Designing a minibinder against Helicobacter ribonuclease P protein component

Target sequence: MDMLKTKAEFDFIYKKGFYRHSKEFVLYVYRDKILDSTSKLGLKLGLSVSKKVGNAVKRNLIKRRIKALFQEFEKTLSLIGCRIVFVAKEGVYLLSFQDLRKNILDCLSFVLHKLGGQKI

Starting binder sequence: PPELTSEERAILKVIRNPELRSYARRYFEAIEAGASESELAEIMAEPHDDKLGELLMSAIRLYRDGKPEEAKAVFEKNQ

Predicted structure:
């Protein structure tokens, strides 16, 4: 799993990605088309956690939790060629780790279904 | 404050929900002020109500795709 880093990488996904709102975050998903068998793209993850969401300690905690969850999802789901942006909302810290996982999986299921009928 | 386009003003006129209209106005003002996509995405993530957020995003995406009448219809039918 690689991380998205540049403004241009985020901007592309904000414009072109499929999306799903939850109460605590927005999830954007863009899937690259695999044009040949040598195109083996892992998951790329971007995190958007603005200062409005919390102090530096809380922001770093949520970033660590989201990275850990998507590392797990990369092993358990077919996320090949996916570029994902997680946008935190106020109140994301109110979720337990398990509720956060469940809510992210629900959003992923919705978006991946729209991309090509993939079920989780 | 940046002047809104006639299309943007027409869209705002059909939004009856004051909260939804406020988010849409802020989005259009940000567009006309030259806001980055990251700044625009932050506005779109501000609604606490996930149904309101989905409605706002679906209409805004249609507008950005050059379909302002479809965007207007989404706001009219779903408030």
């Amino acid at each position: 799993m690689d991380m998205l880093k540049t403004k241009a990488e985020f901007d592309f996904i904000y414009k072109k990605g499929f999306y799903r709102h939850s109460k605590e975050f927005v999830l954007y998903v863009y899937r690259d088309k695999i044009l040949d068998s040598t195109s083996k793209l892992g998951l790329k993850l971007g995190l958007s956690v603005s200062k409005k969401v919390g102090n530096a300690v809380k922001r770093n905690l949520i970033k660590r939790r989201i990275k850990a969850l998507f590392q797990e999802f990369e092993k358990t789901l077919s996320l090949i060629g996916c570029r994902i942006v997680f946008v935190a909302k106020e109140g994301v810290y109110l979720l337990s780790f398990q509720d956060l996982r469940k809510n992210i999986l629900d959003c992923l299921s919705f978006v991946l279904h729209k991309l090509g009928g993939q079920k989780i | 404050p940046p002047e809104l386009t006639s299309e943007e003003r027409a869209i705002l006129k059909v939004i009856r929900n004051p909260e939804l209209r406020s988010y849409a106005r802020r989005y259009f003002e940000a567009i006309e002020a030259g806001a980055s996509e990251s700044e625009l995405a932050e506005i779109m993530a501000e609604p606490h109500d996930d149904k309101l957020g989905e409605l706002l995003m679906s209409a805004i995406r249609l507008y950005r795709d050059g379909k302002p009448e479809e965007a207007k219809a989404v706001f009219e039918k779903n408030q």

All structures and binding effects described here were predicted by computation, not measured.

1. Glu37Tyr + Ser38Val + Ala41Glu + Glu54Trp made a far poorer predicted binder than the starting design, which remained the parent. The binder's Glu37 and Glu54 had formed salt bridges with target Lys15 and Arg20, Ala41 had rested against target Tyr14, and Ser38 had only grazed the surface. The mutant could not be placed reliably. Losing those acids may have mattered, but no mutation was tested separately.

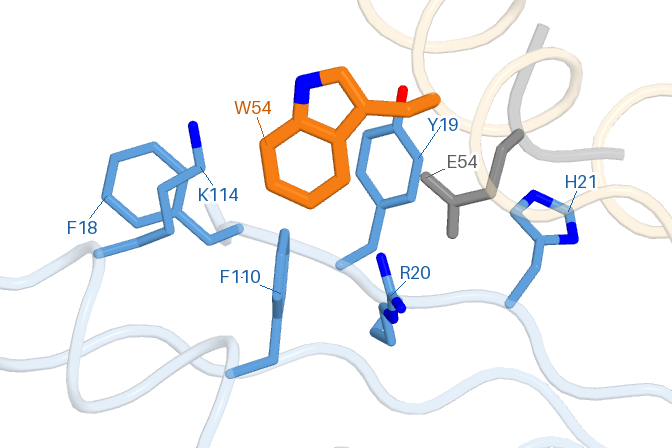
Glu54Trp is shown near target Tyr19, Arg20 and His21, with the old side chain gray, the new one orange and target residues blue. Here and below, any dashes link polar atoms that lie close in one sampled model; the text follows the consensus of the predictions, so the two can differ.

2. Glu37Lys + Glu46Asp + Glu54Pro + Arg64Lys was strongly disfavored by the calculation, and its binding geometry was uncertain. The replaced glutamates had paired with target Lys15, Lys52 and Arg20, respectively, while Arg64 had sat near the like charge of Lys15. Charge reversal at 37 and proline within helix 4 were both plausible liabilities.

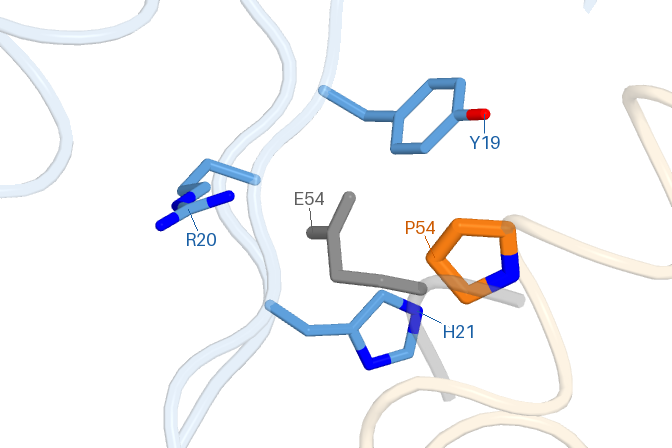
Glu54Pro, overlaid on the parent's pose, is shown with target Tyr19, Arg20 and His21.

3. Arg61Lys was predicted to be damaging. The arginine, on helix 4, had hydrogen-bonded to the target backbone at Tyr14 and Gly17 and lain against Tyr19. The lysine mutant had no dependable pose, suggesting that positive charge could not substitute for arginine's flat, branched array of hydrogen-bond donors.

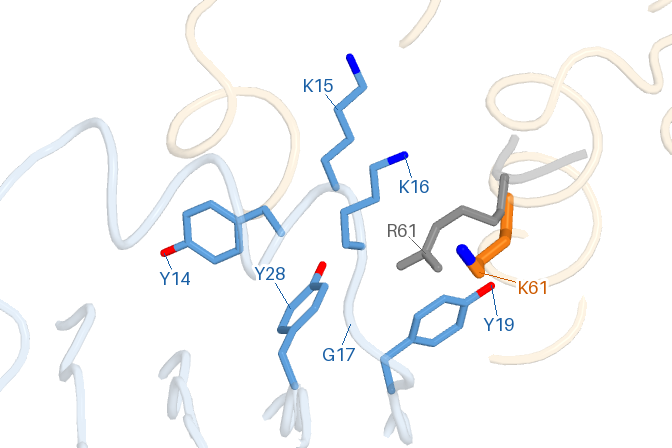
Arg61Lys is shown beside target Tyr14, Gly17 and Tyr19.

4. Met57Phe gave a poorer predicted binder, with an unresolved placement on the target. Methionine had nestled against target Tyr19 and Tyr28, where a flexible chain perhaps fitted better than a rigid ring.

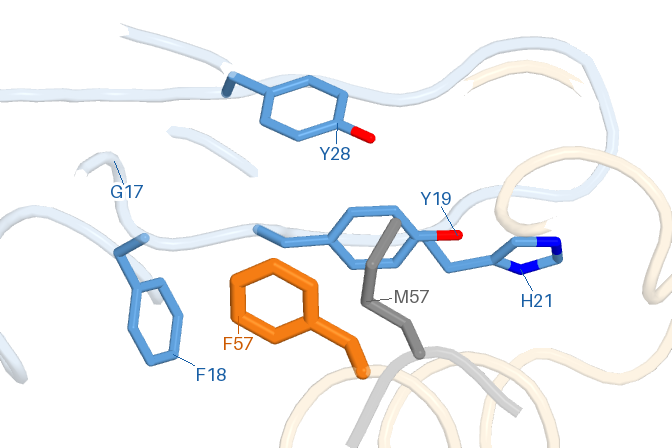
Met57Phe is shown with target Tyr19, His21 and Tyr28.

5. Ala10Glu was predicted to be tolerated, with essentially no change, and was not kept. Neither residue at this helix 1 position made lasting contact with the target.

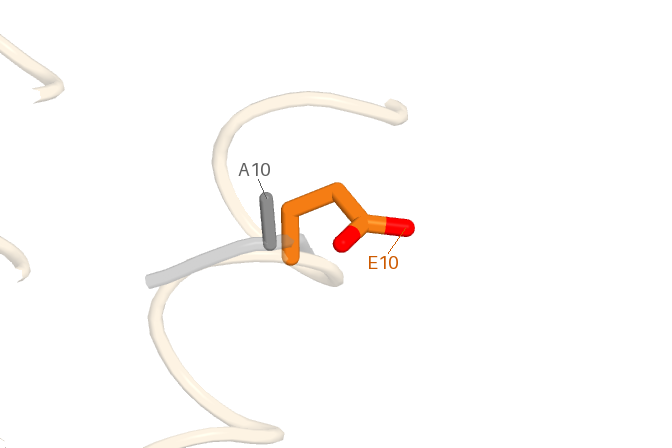
Ala10Glu is shown with no target residue close enough to draw.

6. Asp50Pro was strongly favored by the calculation and became the parent. Aspartate had touched target His21 and Ser22; proline kept those contacts and also reached Lys23. Near the beginning of helix 4, its ring may have steadied the backbone while fitting against this target loop. The gain came despite loss of the salt bridge between binder Glu37 and target Lys15.

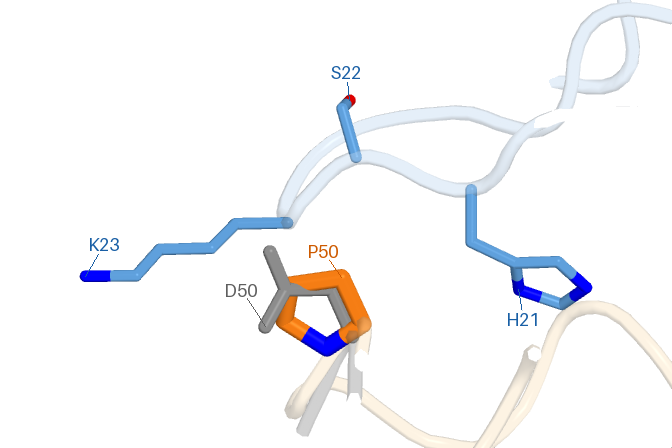
Asp50Pro is shown against target His21, Ser22 and Lys23.

7. Arg61Ile produced a much poorer predicted binder. Isoleucine still leaned on target Tyr19 but could not make arginine's hydrogen bonds to the backbone of Tyr14 and Gly17. Nonpolar contact alone was apparently insufficient.

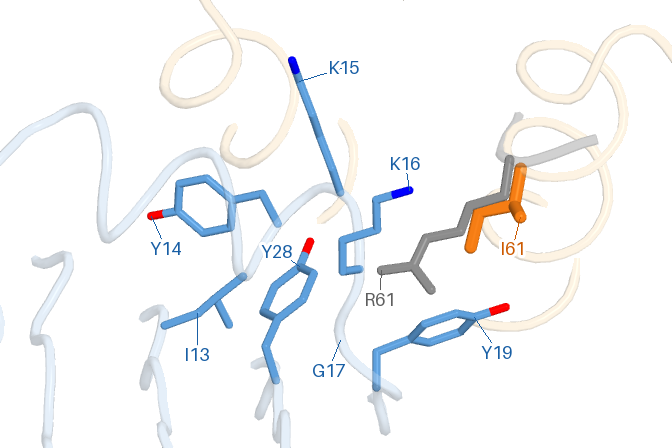
Arg61Ile is shown among target Tyr14, Gly17 and Tyr19.

8. Pro50Tyr was predicted to be very damaging. Tyrosine retained target His21 and Ser22 but lost Lys23, along with proline's backbone constraint. A new contact between binder Ala45 and target Lys89 evidently did not compensate.

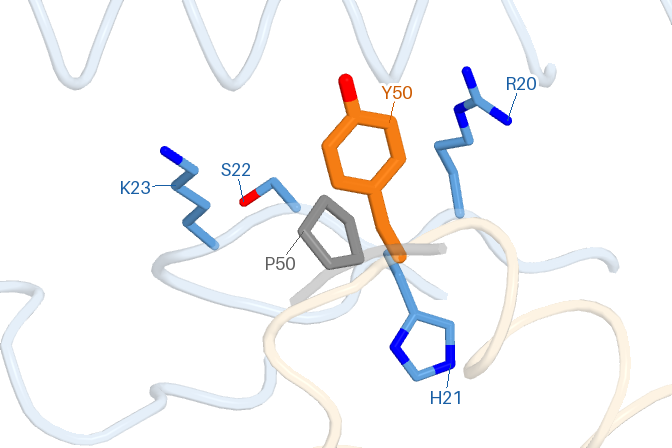
Pro50Tyr is shown near target His21, Ser22 and Lys23.

9. The calculation strongly disfavored Glu54Pro on its own, and found no trustworthy pose. Glutamate had lain along target Tyr19, Arg20 and His21, hydrogen-bonding to the His21 backbone. Proline could not supply that bond and, sitting deeper in helix 4 than position 50, probably distorted the helix.

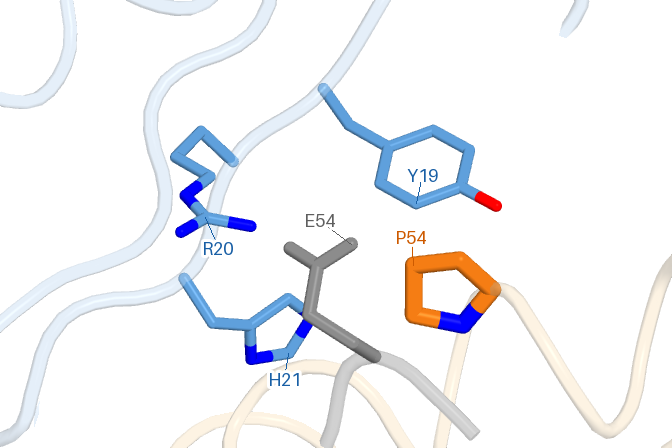
Glu54Pro, superimposed on the parent's pose, is shown beside target Tyr19, Arg20 and His21.

10. Ser58Asp was predicted to be advantageous and was carried forward. The binder backbone here remained hydrogen-bonded to target Tyr19, and aspartate added a side-chain hydrogen bond to that residue. Binder Glu54 also regained its salt bridge with target Arg20. Either change could have contributed, and an acid plausibly suited this basic surface.

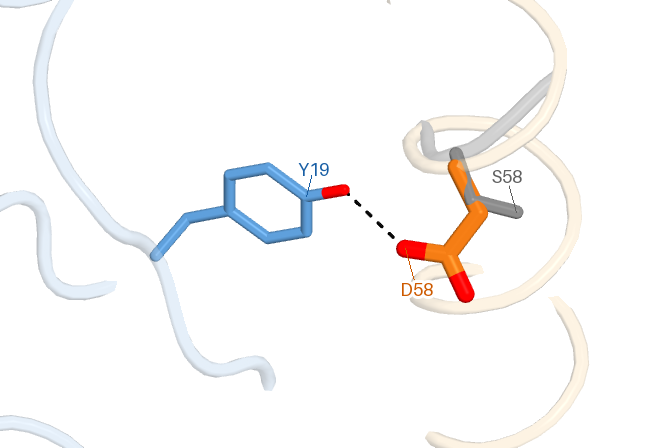
Ser58Asp is shown with target Tyr19.

11. Ile31Leu + Glu42Gln + Met44Leu + Glu54Asp was a better predicted binder and became the parent. Position 31 stayed away from the target. On helix 3, Glu42 and Met44 had made only glancing contacts, whereas Gln42 hydrogen-bonded to target Ser48 and the Leu44 backbone to target His21. The shorter Asp54 lost contact with Tyr19 but preserved the Arg20 salt bridge and the bond to the His21 backbone. Binder Asp58 now also rested on Tyr19, and Arg61 on Lys16. The improvement could not be assigned to any one mutation.

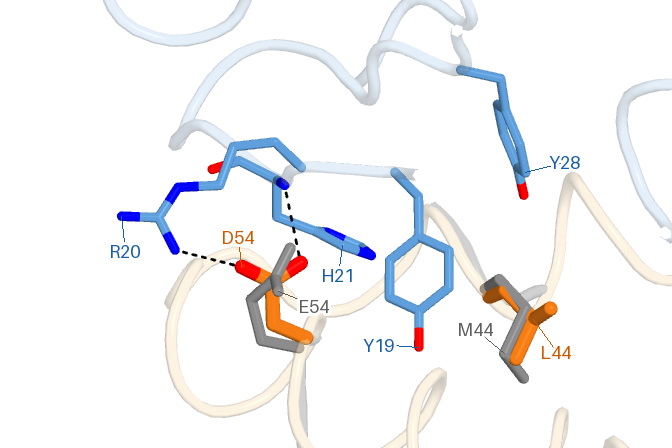
Glu54Asp and Met44Leu are shown with target Tyr19, Arg20, His21 and Tyr28.

12. Leu44Phe + Glu46Lys + Pro47Gly + Asp58Thr was predicted to be severely damaging. Phe44 lost the backbone bond to target His21, and Lys46 turned a salt bridge with target Lys52 into a meeting of like charges. Gly47 kept the backbone bond to target Lys89, while Thr58 kept the hydrogen bonds to Tyr19 but no longer nestled against it. Elsewhere, binder Arg61 left target Lys16, Glu37 gained Tyr14, and His48 gained Lys23 and Glu90. Repulsion at 46 was a plausible cause, though it was not isolated.

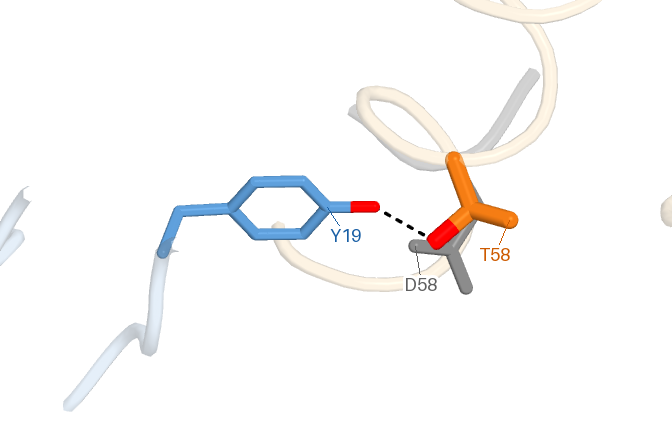
Asp58Thr is shown next to target Tyr19.

13. Arg61Gln was disfavored by the calculation. In this parent, arginine bonded to the target backbone at Tyr14, Lys15 and Gly17 and lay against Lys15, Lys16 and Tyr19. Glutamine merely brushed Lys15 and Tyr19, probably lacking the reach to replace that network.

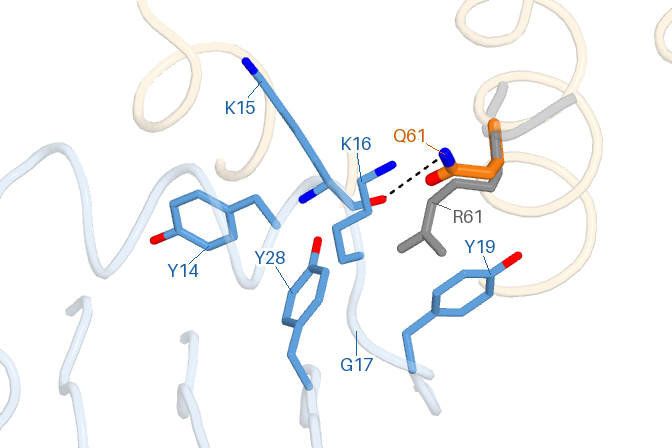
Arg61Gln is shown near target Tyr14, Lys15, Lys16, Gly17 and Tyr19.

14. Ala45Asp made a far poorer predicted binder whose position on the target was uncertain. The alanine, on helix 3, had lightly touched target His21, Val26, Val87 and Lys89. A larger, charged group may have been hard to accommodate beside the valines, even with a lysine nearby.

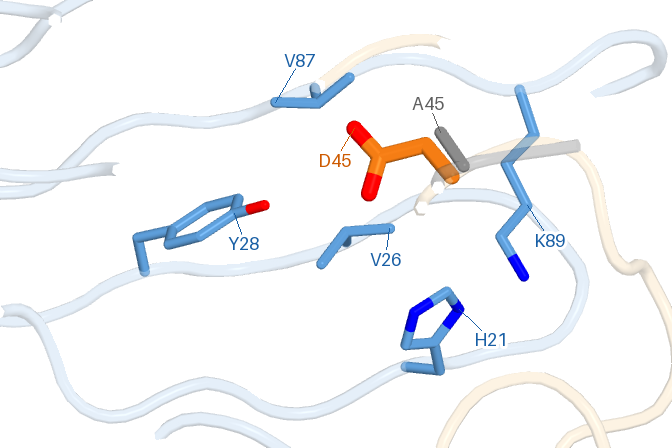
Ala45Asp, laid onto the parent's pose, is shown with target His21, Val26, Val87 and Lys89.

15. Pro50Lys was heavily disfavored by the calculation. Like aspartate and tyrosine, lysine touched target His21 and Ser22 but missed Lys23, although binder His48 gained a hydrogen bond to the Lys23 backbone. The pattern again pointed to proline's shape and rigidity.

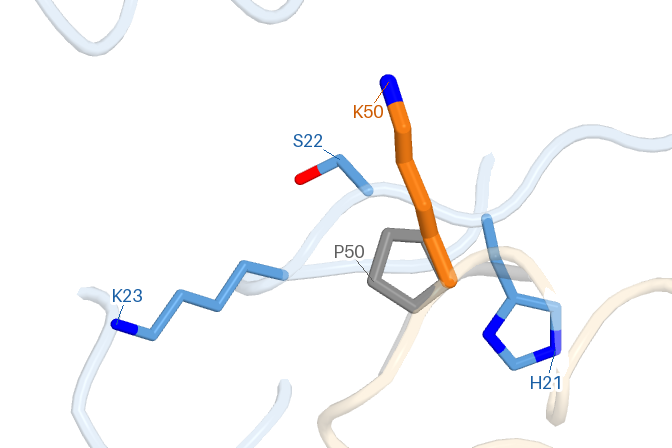
Pro50Lys is shown beside target His21, Ser22 and Lys23.

16. Ala41Met + Ala45Tyr + Pro50Thr + Arg61Gln was predicted to be very damaging, and no reliable complex emerged. It enlarged the alanines facing target Tyr14 and the Val26/Val87 patch, removed the proline beside Lys23, and repeated a mutation already disfavored alone. Their separate shares of the loss remained unknown.

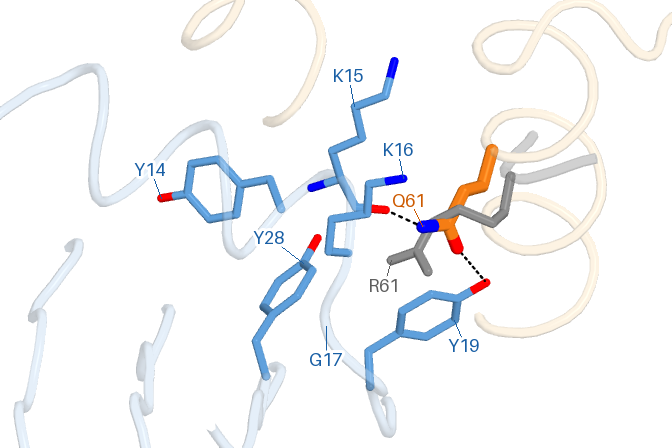
Arg61Gln is shown with target Tyr14, Lys15, Gly17 and Tyr19.

The best design was mutant 11, which carried Ile31Leu + Glu42Gln + Met44Leu + Asp50Pro + Glu54Asp + Ser58Asp. It was a far better predicted binder than the start, with a confidently modelled interface.

Final binder sequence: PPELTSEERAILKVIRNPELRSYARRYFEALEAGASESELAQILAEPHDPKLGDLLMDAIRLYRDGKPEEAKAVFEKNQ

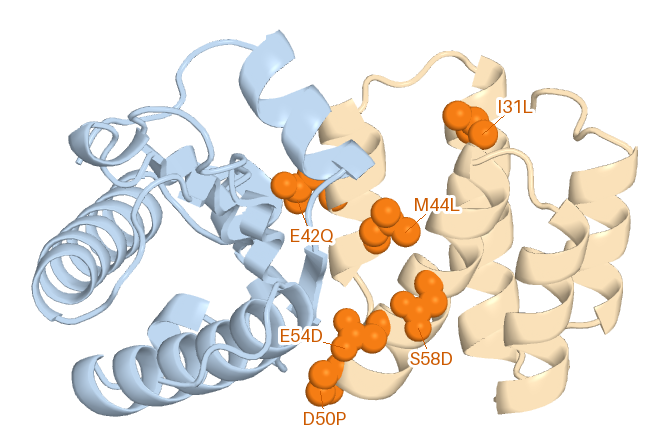
The final complex is shown with the target pale blue, the binder pale orange and side chains differing from the start as orange spheres.

The predictions favored a binder whose helix 4 followed the target from Tyr14 to Lys23. The clearest preferences were Pro50 against His21, Ser22 and Lys23, and Arg61 bonding to the backbone at Tyr14, Lys15 and Gly17. Between them, the favored residues were an acid at 54 for Arg20 and the His21 backbone, flexible methionine at 57 against Tyr19 and Tyr28, and aspartate at 58 for Tyr19.

On helix 3, the best design kept Ala45 small beside target Val26 and Val87. It also placed Glu37 and Glu46 opposite Lys15 and Lys52, Ala41 against Tyr14, Gln42 at Ser48 and Leu44 at His21, although those choices were tested only in combinations. The calculations argued against replacing Pro50 or Arg61, and against proline at 54, phenylalanine at 57 and aspartate at 45. More tentatively, they disfavored positive charges facing the target's lysines.